# Nanobody design against an AIG2-like protein

Target sequence: MPCAHRHTRSPPRTYPGHRRPRNPRAQAWREPELGCDAVRKNRGTPVGRDKVGPRRERLFVYGTLRRGFALHPLLRKLAVRYVGRGKIQGHLYDLGRFPGAVPSSSPQNKITGEVYELSNPDKQLEELDRAEEYHREQPRNSLFVRRLSLVRLENGRRFKAWVYFLPRRPSKARPIHDGDYAKTHPRRF

Starting nanobody: QVQLVESGGGSVQAGGSLRLSCAASGQTSFLLTVGWFRQAPGKEREGVAALSLVFGDPYYADSVKGRFTVSLDNAKNTVYLQMNSLKPEDTALYYCAASIRFVRDFRKPSEYDYWGQGTQVTVSA

Folding the sequences together gives this model.
Amino acid sequence: MPCAHRHTRSPPRTYPGHRRPRNPRAQAWREPELGCDAVRKNRGTPVGRDKVGPRRERLFVYGTLRRGFALHPLLRKLAVRYVGRGKIQGHLYDLGRFPGAVPSSSPQNKITGEVYELSNPDKQLEELDRAEEYHREQPRNSLFVRRLSLVRLENGRRFKAWVYFLPRRPSKARPIHDGDYAKTHPRRF
Amino acid sequence: QVQLVESGGGSVQAGGSLRLSCAASGQTSFLLTVGWFRQAPGKEREGVAALSLVFGDPYYADSVKGRFTVSLDNAKNTVYLQMNSLKPEDTALYYCAASIRFVRDFRKPSEYDYWGQGTQVTVSA
């Protein structure tokens, strides 16, 4: 079963009140084929109990969820654990109140961000999905969609992390060419 | 801190065309969606069209599909509603609305944060 990656959004405050998905009519770029069940409930190999550990799920954030930006208090509320800084492949766009990322196959296009470890991923991701307007039953009627992406940490470690991506290329957005939202937008601690 | 000003309303005969404009000023870079609503006397305000400013997707109520087209002139911060093949039942006060939030149902007025004053469209038989 194919897997696909998604980027996190870090846009400014959405008004989170009561909302319902809307059917988008627009064309999206073709989603990557979902290729695996690796991020789903993994079954241990048929080995002893000491080989069945908790899954380590991680989140890569590149925008307003980063430390010093408007949505970071949500990560503090969820008590996620900081892992480090890293990069993923993608194109970063400035949407005004927040950035949004689109996947890229080009190794020249990198996005800088932060990685956090999820201690209770089912509950933590449910809250993050709500904040990012990801509606799993209607991904085409979502502001962001969540996918796994390969992250390279500054220390050289590599692993997959959850990322909120725009479901398609934005039509009205200025590229952030160096891929680092913090270099062009002031932090507020 | 966004102001919306509608223009382009007027009177036409059935089968005619009008183009409405919604000029946005202020903190417009924060807008995610612009919607068009209409309200005839004695009726509820209804959403007729919307445009995602993020993705460019248009949305239309069934009653106007194929006759109305929404578009953006980014340089002028202006959203247009091109109304063709107008019918007497299109007679209404037309409002522009905008949201800084993700709009889940473009037809619901509660999804929008800013509103214009309205421009009258009258279609005579």

The target is a gamma-glutamylcyclotransferase AIG2-like domain-containing protein from an Acidobacteriota bacterium, and the site consists mostly of loops. Numbering is sequential along each chain, with no antibody scheme. All structures and changes in binding described here come from calculation, not experiment.

At the start, the binder's CDR1 rests on target Gly96, Arg97 and Phe98. CDR2 contacts Leu95, Leu143, Leu166 to Arg168, and Ser171, while CDR3 reaches Arg97, Glu133 and Asn141 to Leu143. Each trial alters the parent, meaning the best design so far, and is compared with it.

## Trial 1

Q: What does S29K/L32K/F55L do?

A: It is predicted to impair binding greatly. In the parent, binder Ser29 only grazes the target, Leu32 packs against target Phe98, and Phe55 lies on target Leu143, Leu166, Pro167 and Arg168. The variant has no reliable pose. Adding lysines near an arginine-bearing surface while weakening hydrophobic contacts may be the cause.

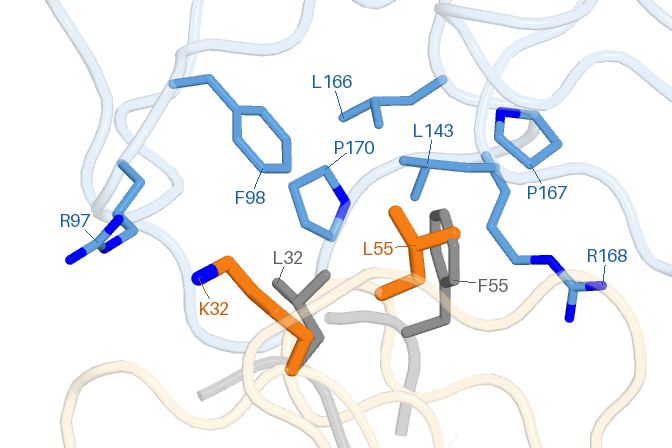
F55L and L32K near target Phe98, Leu143 and Leu166 to Arg168, with old side chains gray, new ones orange and target residues blue. Dashes in these pictures mark polar contacts in a single prediction; the text goes by what most predictions agree on, which may be fewer bonds.

## Trial 2

Q: How does F30L/D57N fare?

A: The calculation disfavors it. Binder Leu30 still packs on target Gly96 and Arg97, but the salt bridge from position 57 to target Arg168 becomes a neutral hydrogen bond, and the pose shifts. The lost charge pairing is a plausible, unproven cost.

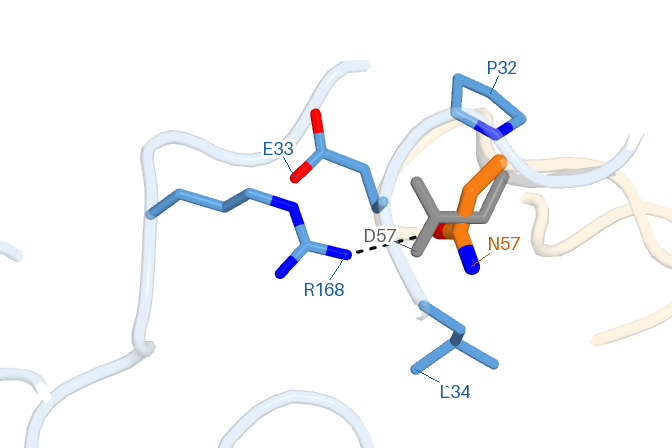
D57N near target Pro32, Glu33 and Arg168, with the old binder overlaid on the new pose.

## Trial 3

Q: What follows from F30S/D57N/F102L?

A: Affinity is expected to fall sharply. Besides neutralizing binder Asp57, this removes the rings of Phe30, which covers target Gly96 and Arg97, and Phe102, which packs on target Glu133 and Asn141 to Leu143. No dependable pose emerges, and the three effects cannot be separated.

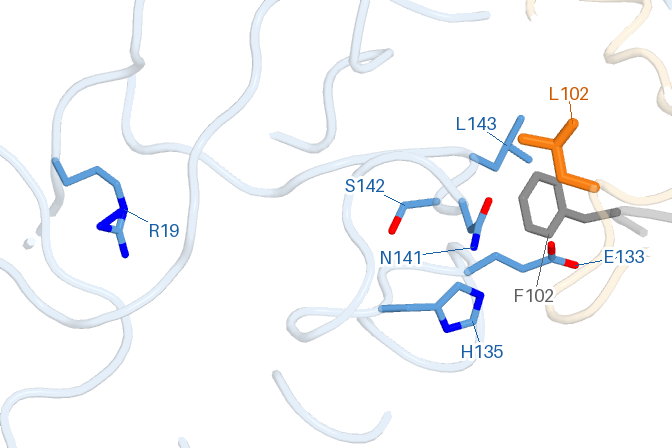
F102L beside target Glu133, His135 and Asn141 to Leu143.

## Trial 4

Q: What is the effect of F30G/P58Y/F106P?

A: It is predicted to improve binding and becomes the parent. Binder positions 58 and 106 previously had no steady contact. Tyr58 now packs on target Arg30 and Glu31 and makes a backbone hydrogen bond with Arg30, perhaps helped by the amide hydrogen that proline lacks. Pro106 packs on target Ala28 and Trp29.

The pose shifts, bringing binder Thr33, Ala50 and Ser52 against Trp29 too. This new patch seems to outweigh the losses: Gly30 only brushes target Arg97, Phe55 leaves target Leu143, and Arg104 loses its salt bridge to target Glu133.

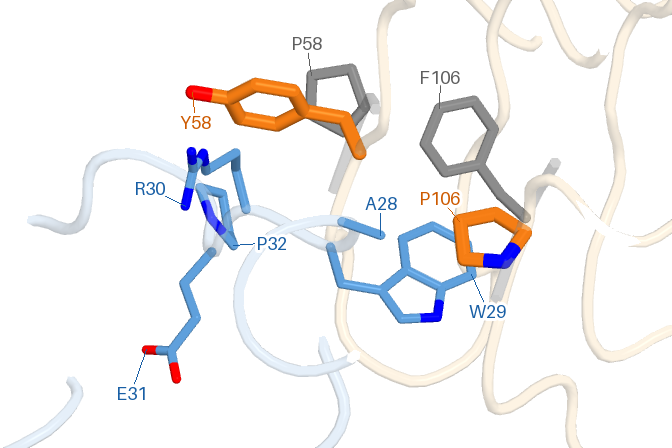
P58Y and F106P beside target Ala28 to Pro32, with the old binder overlaid on the new pose.

## Trial 5

Q: How does S29T/A50F/Y58L compare?

A: It is expected to reduce affinity. Binder Thr29 touches as lightly as serine did, but Phe50 loses target Trp29, and Leu58 loses target Arg30 and Glu31. As the pose shifts, binder Thr33, Ser52 and Asp57 also leave Trp29. A phenyl ring may be too large for the space alanine occupied.

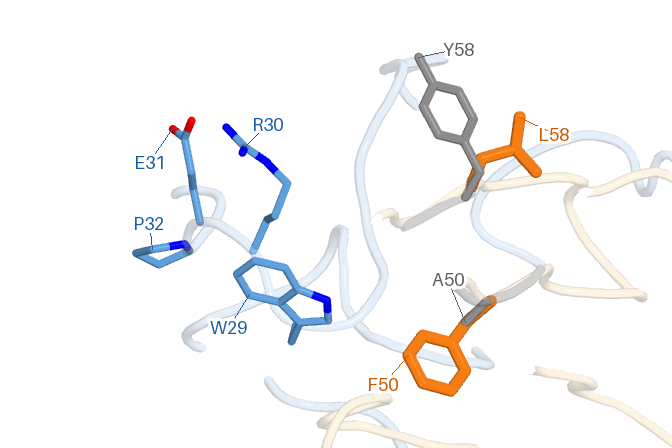
Y58L and A50F near target Trp29 to Pro32.

## Trial 6

Q: What happens with G30F/L51A/V103Y?

A: The calculation strongly disfavors it. Binder Phe30 regains packing on target Arg97, while Ala51 loses a faint contact with target Trp29. Val103 had packed on Trp29 and bonded to it through the backbone, whereas Tyr103 merely grazes target Glu133 and Asn141. In the shifted pose, binder Ser52 and Tyr59 also leave Trp29, suggesting a disrupted tryptophan patch.

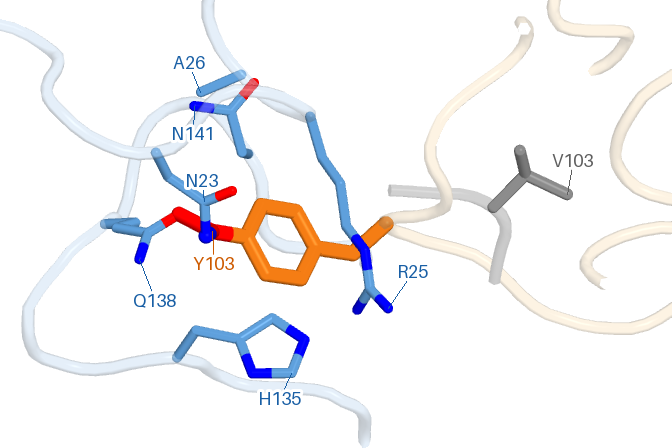
V103Y near target Arg25, His135, Gln138 and Asn141, with the old binder overlaid on the new pose.

## Trial 7

Q: What does K108P change?

A: This replacement is expected to enhance affinity and is carried forward. Neither residue steadily touches the target. Nearby, binder Arg104 gains a backbone hydrogen bond to target Trp29, while Val103 stops packing on it. The contacts do not clearly explain the gain, though proline may stiffen CDR3.

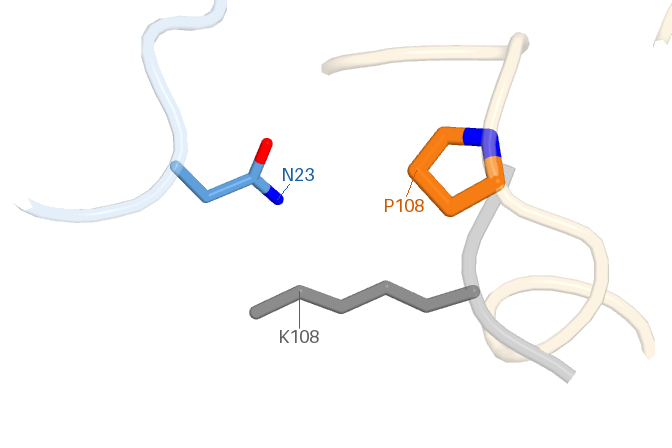
K108P with target Asn23.

## Trial 8

Q: What comes of S52I/P106T?

A: Predicted binding is much weaker. Binder Ser52 and Pro106 both packed on target Trp29, with Pro106 also on Ala28, and neither new residue holds a steady contact. The pose shifts, and binder Thr33 and Ala50 lose Trp29 too. These beta-branched side chains may fit poorly around the tryptophan.

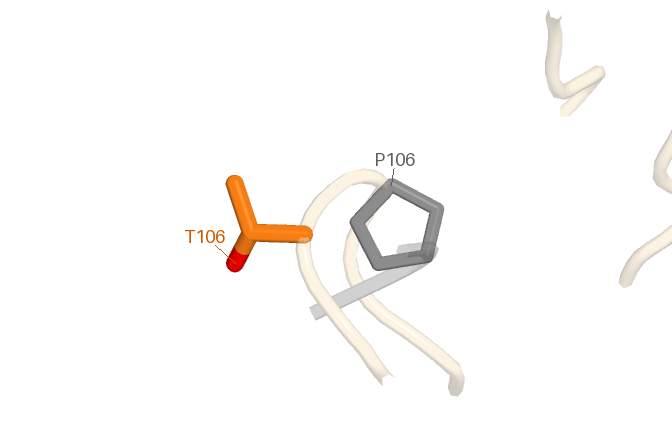
P106T, with the old binder overlaid on the new pose and no target residue close enough to draw.

## Trial 9

Q: How is A50V/G56D judged?

A: It is heavily disfavored by the calculation. Binder Val50 loses alanine's packing on target Trp29. Asp56 hydrogen-bonds to target Ser171, as the glycine backbone did, but the nanobody adopts a different pose. As with Phe50, crowding is possible, although losing a flexible glycine could also matter.

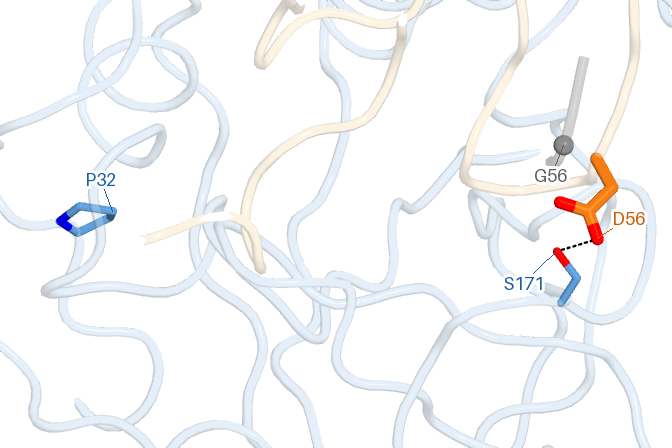
G56D near target Pro32 and Ser171.

## Trial 10

Q: What does T33A/Y59F bring?

A: The pair is predicted to improve binding and becomes the parent. Binder Ala33 gives up threonine's contact with target Trp29, Phe59 keeps tyrosine's packing on target Ala28 and Trp29, and Val103 packs on Trp29 again. Removing two hydroxyls may suit this nonpolar patch, but neither replacement is tested alone.

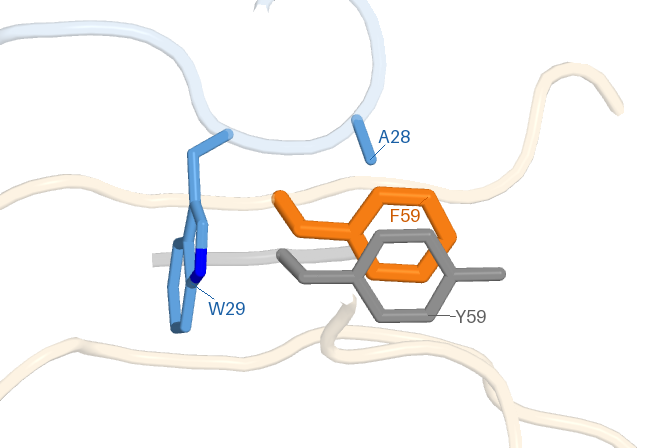
Y59F beside target Ala28 and Trp29.

## Trial 11

Q: What is the result of L32A/S52P/D105S?

A: A large drop in affinity is expected. In the parent, binder Leu32 packs on target Phe98, Ser52 packs on target Trp29, and Asp105 lightly touches target Ala28 and Trp29. The variant cannot be placed confidently. Lost hydrophobic surface or a proline-distorted CDR2 could be responsible.

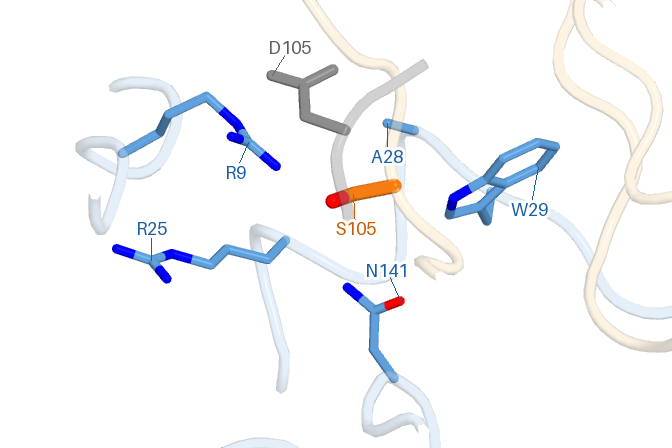
D105S near target Arg25, Ala28 and Trp29, with the variant overlaid on the earlier design's pose.

## Trial 12

Q: How does F102I perform?

A: It is predicted to impair binding severely. Binder Ile102 still packs on target Glu133, Ser142 and Leu143 and adds a backbone hydrogen bond to Glu133, but loses Asn141. Elsewhere, binder Ile100 stops packing on target Arg97, and Arg104 loses its hydrogen bond to target Gln138. The flat ring may seat CDR3 better than a branched chain.

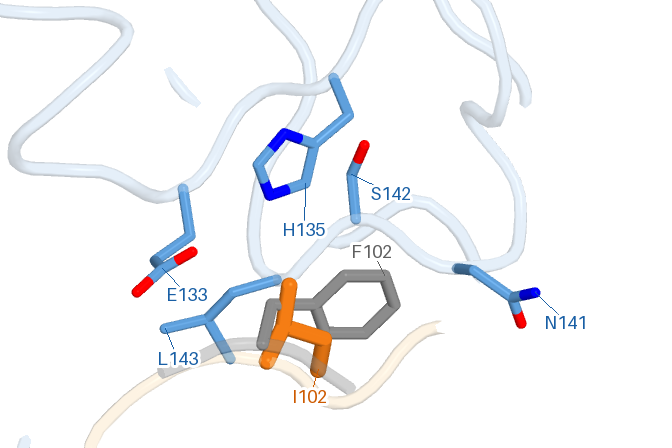
F102I beside target Glu133 and Asn141 to Leu143, with the old binder overlaid on the new pose.

## Trial 13

Q: What about F102P?

A: The calculation disfavors it by a wide margin. Binder Pro102 keeps target Glu133 and Leu143 but loses Asn141 and Ser142. In the shifted pose, binder Arg104 gains a salt bridge to Glu133 but loses hydrogen bonds to target Gln138 and Asn141. As with isoleucine, a smaller aliphatic residue seems unable to stand in for the ring.

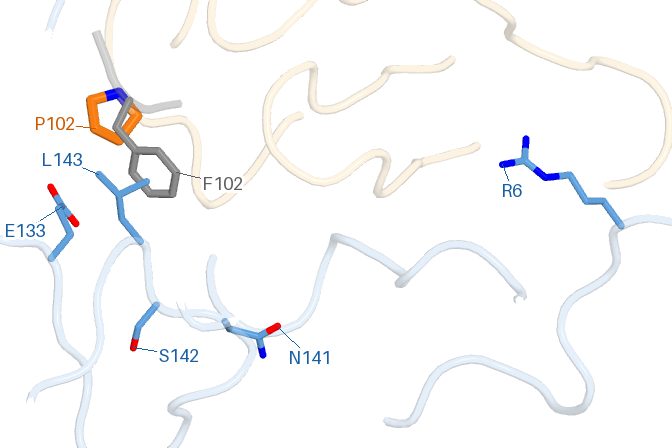
F102P beside target Glu133 and Asn141 to Leu143.

## Trial 14

Q: Where does S29D/R104Q lead?

A: It is expected to reduce affinity greatly. Binder Ser29 only skims target Leu95 and Gly96. Arg104, although close to the like-charged target Arg25, forms a salt bridge with Glu137, hydrogen bonds with His135 and Gln138, and backbone bonds with Trp29 and Asn141. No reliable pose remains, perhaps because glutamine lacks arginine's charge and reach.

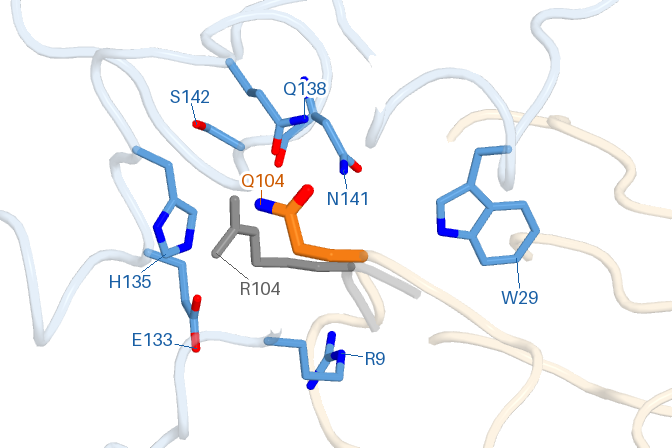
R104Q near target Trp29, His135, Gln138 and Asn141, with the variant overlaid on the earlier design's pose.

## Trial 15

Q: What does R104P do?

A: Predicted binding is far poorer, and the pose is uncertain. Proline can supply neither the salt bridge to target Glu137 nor the side-chain hydrogen bonds, and it restricts the backbone. This lone replacement supports the importance of binder Arg104.

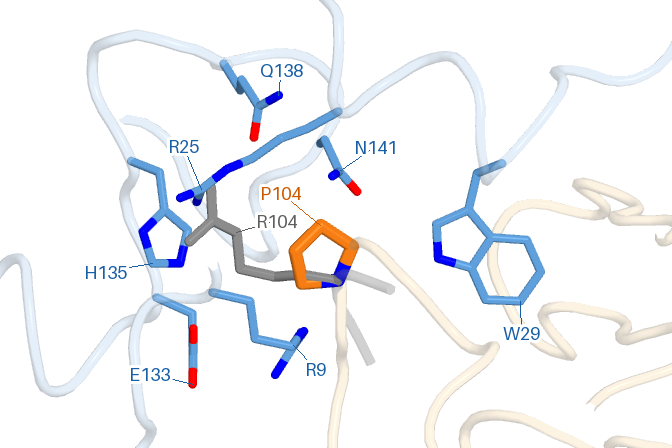
R104P near target Arg25, Trp29, His135 and Gln138, with the variant overlaid on the earlier design's pose.

## Trial 16

Q: How does I100W turn out?

A: It is strongly disfavored by the calculation. Binder Trp100 still packs on target Arg97 but loses isoleucine's backbone hydrogen bond to it. The pose shifts, and binder Ala50, Ser52 and Asp57 all leave target Trp29. The bulky indole may push the nanobody out of position.

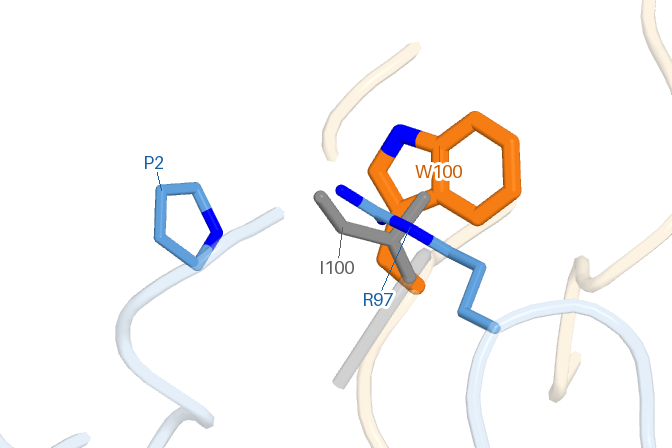
I100W near target Pro2 and Arg97.

## Trial 17

Q: What is the effect of G30K/S52F?

A: The pair is predicted to impair binding substantially. Binder Lys30 packs on target Arg97, which glycine only brushed, but Phe52 loses target Trp29. With the shift in pose, binder Ala50 and Asp57 also lose Trp29, and Val54 loses a backbone bond to target Ser171. Crowding at position 52 would fit the isoleucine and proline variants too, though none was tried alone.

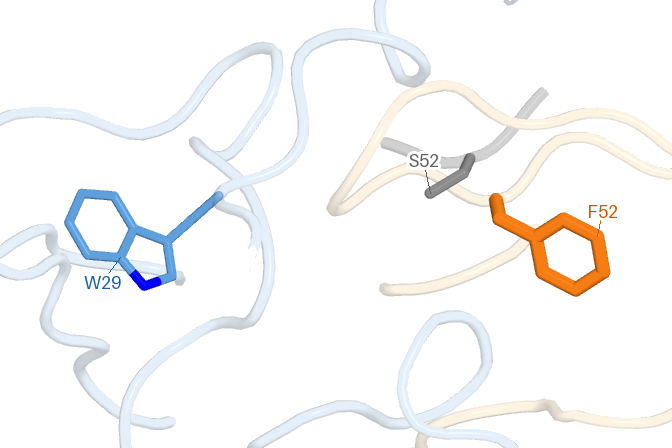
S52F beside target Trp29.

## The resulting design

The best design comes from trial 10 and carries F30G/T33A/P58Y/Y59F/F106P/K108P. It is predicted to bind far better than the start, with a confidently modelled interface.

Final sequence: QVQLVESGGGSVQAGGSLRLSCAASGQTSGLLAVGWFRQAPGKEREGVAALSLVFGDYFYADSVKGRFTVSLDNAKNTVYLQMNSLKPEDTALYYCAASIRFVRDPRPPSEYDYWGQGTQVTVSA

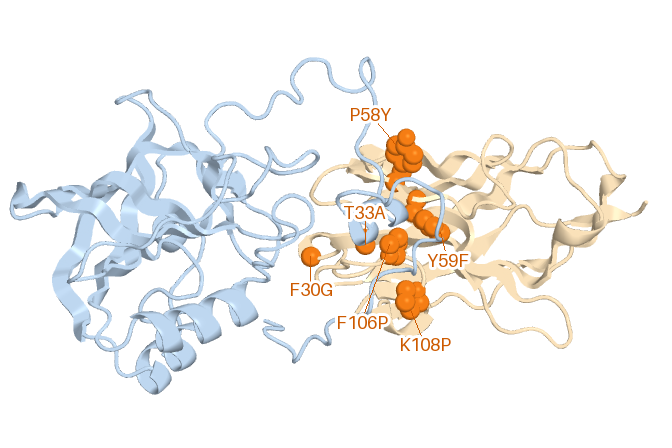
The whole final complex, with the target pale blue, the binder pale orange and side chains that differ from the start as orange spheres.

## What this target wants

The predictions favor enclosing target Trp29 with small residues at binder positions 50 and 52, alongside Phe59, Val103 and Pro106. Tyr58 extends this patch to target Arg30 and Glu31.

In CDR3, single replacements support aromatic Phe102 against target Asn141 to Leu143, long, positive Arg104 toward His135, Glu137 and Gln138, Ile100 at Arg97, and Pro108 outside the contact surface. Evidence from combined replacements is less direct, but favors hydrophobic Leu32 on target Phe98, aromatic Phe55 on Leu166 to Arg168, and acidic Asp57 opposite Arg168.

The calculations argue against enlarging binder positions 50, 52, 100 or 103, shrinking Phe102, or removing Arg104. Above all, they disfavor shifts that pull CDR2 away from target Trp29.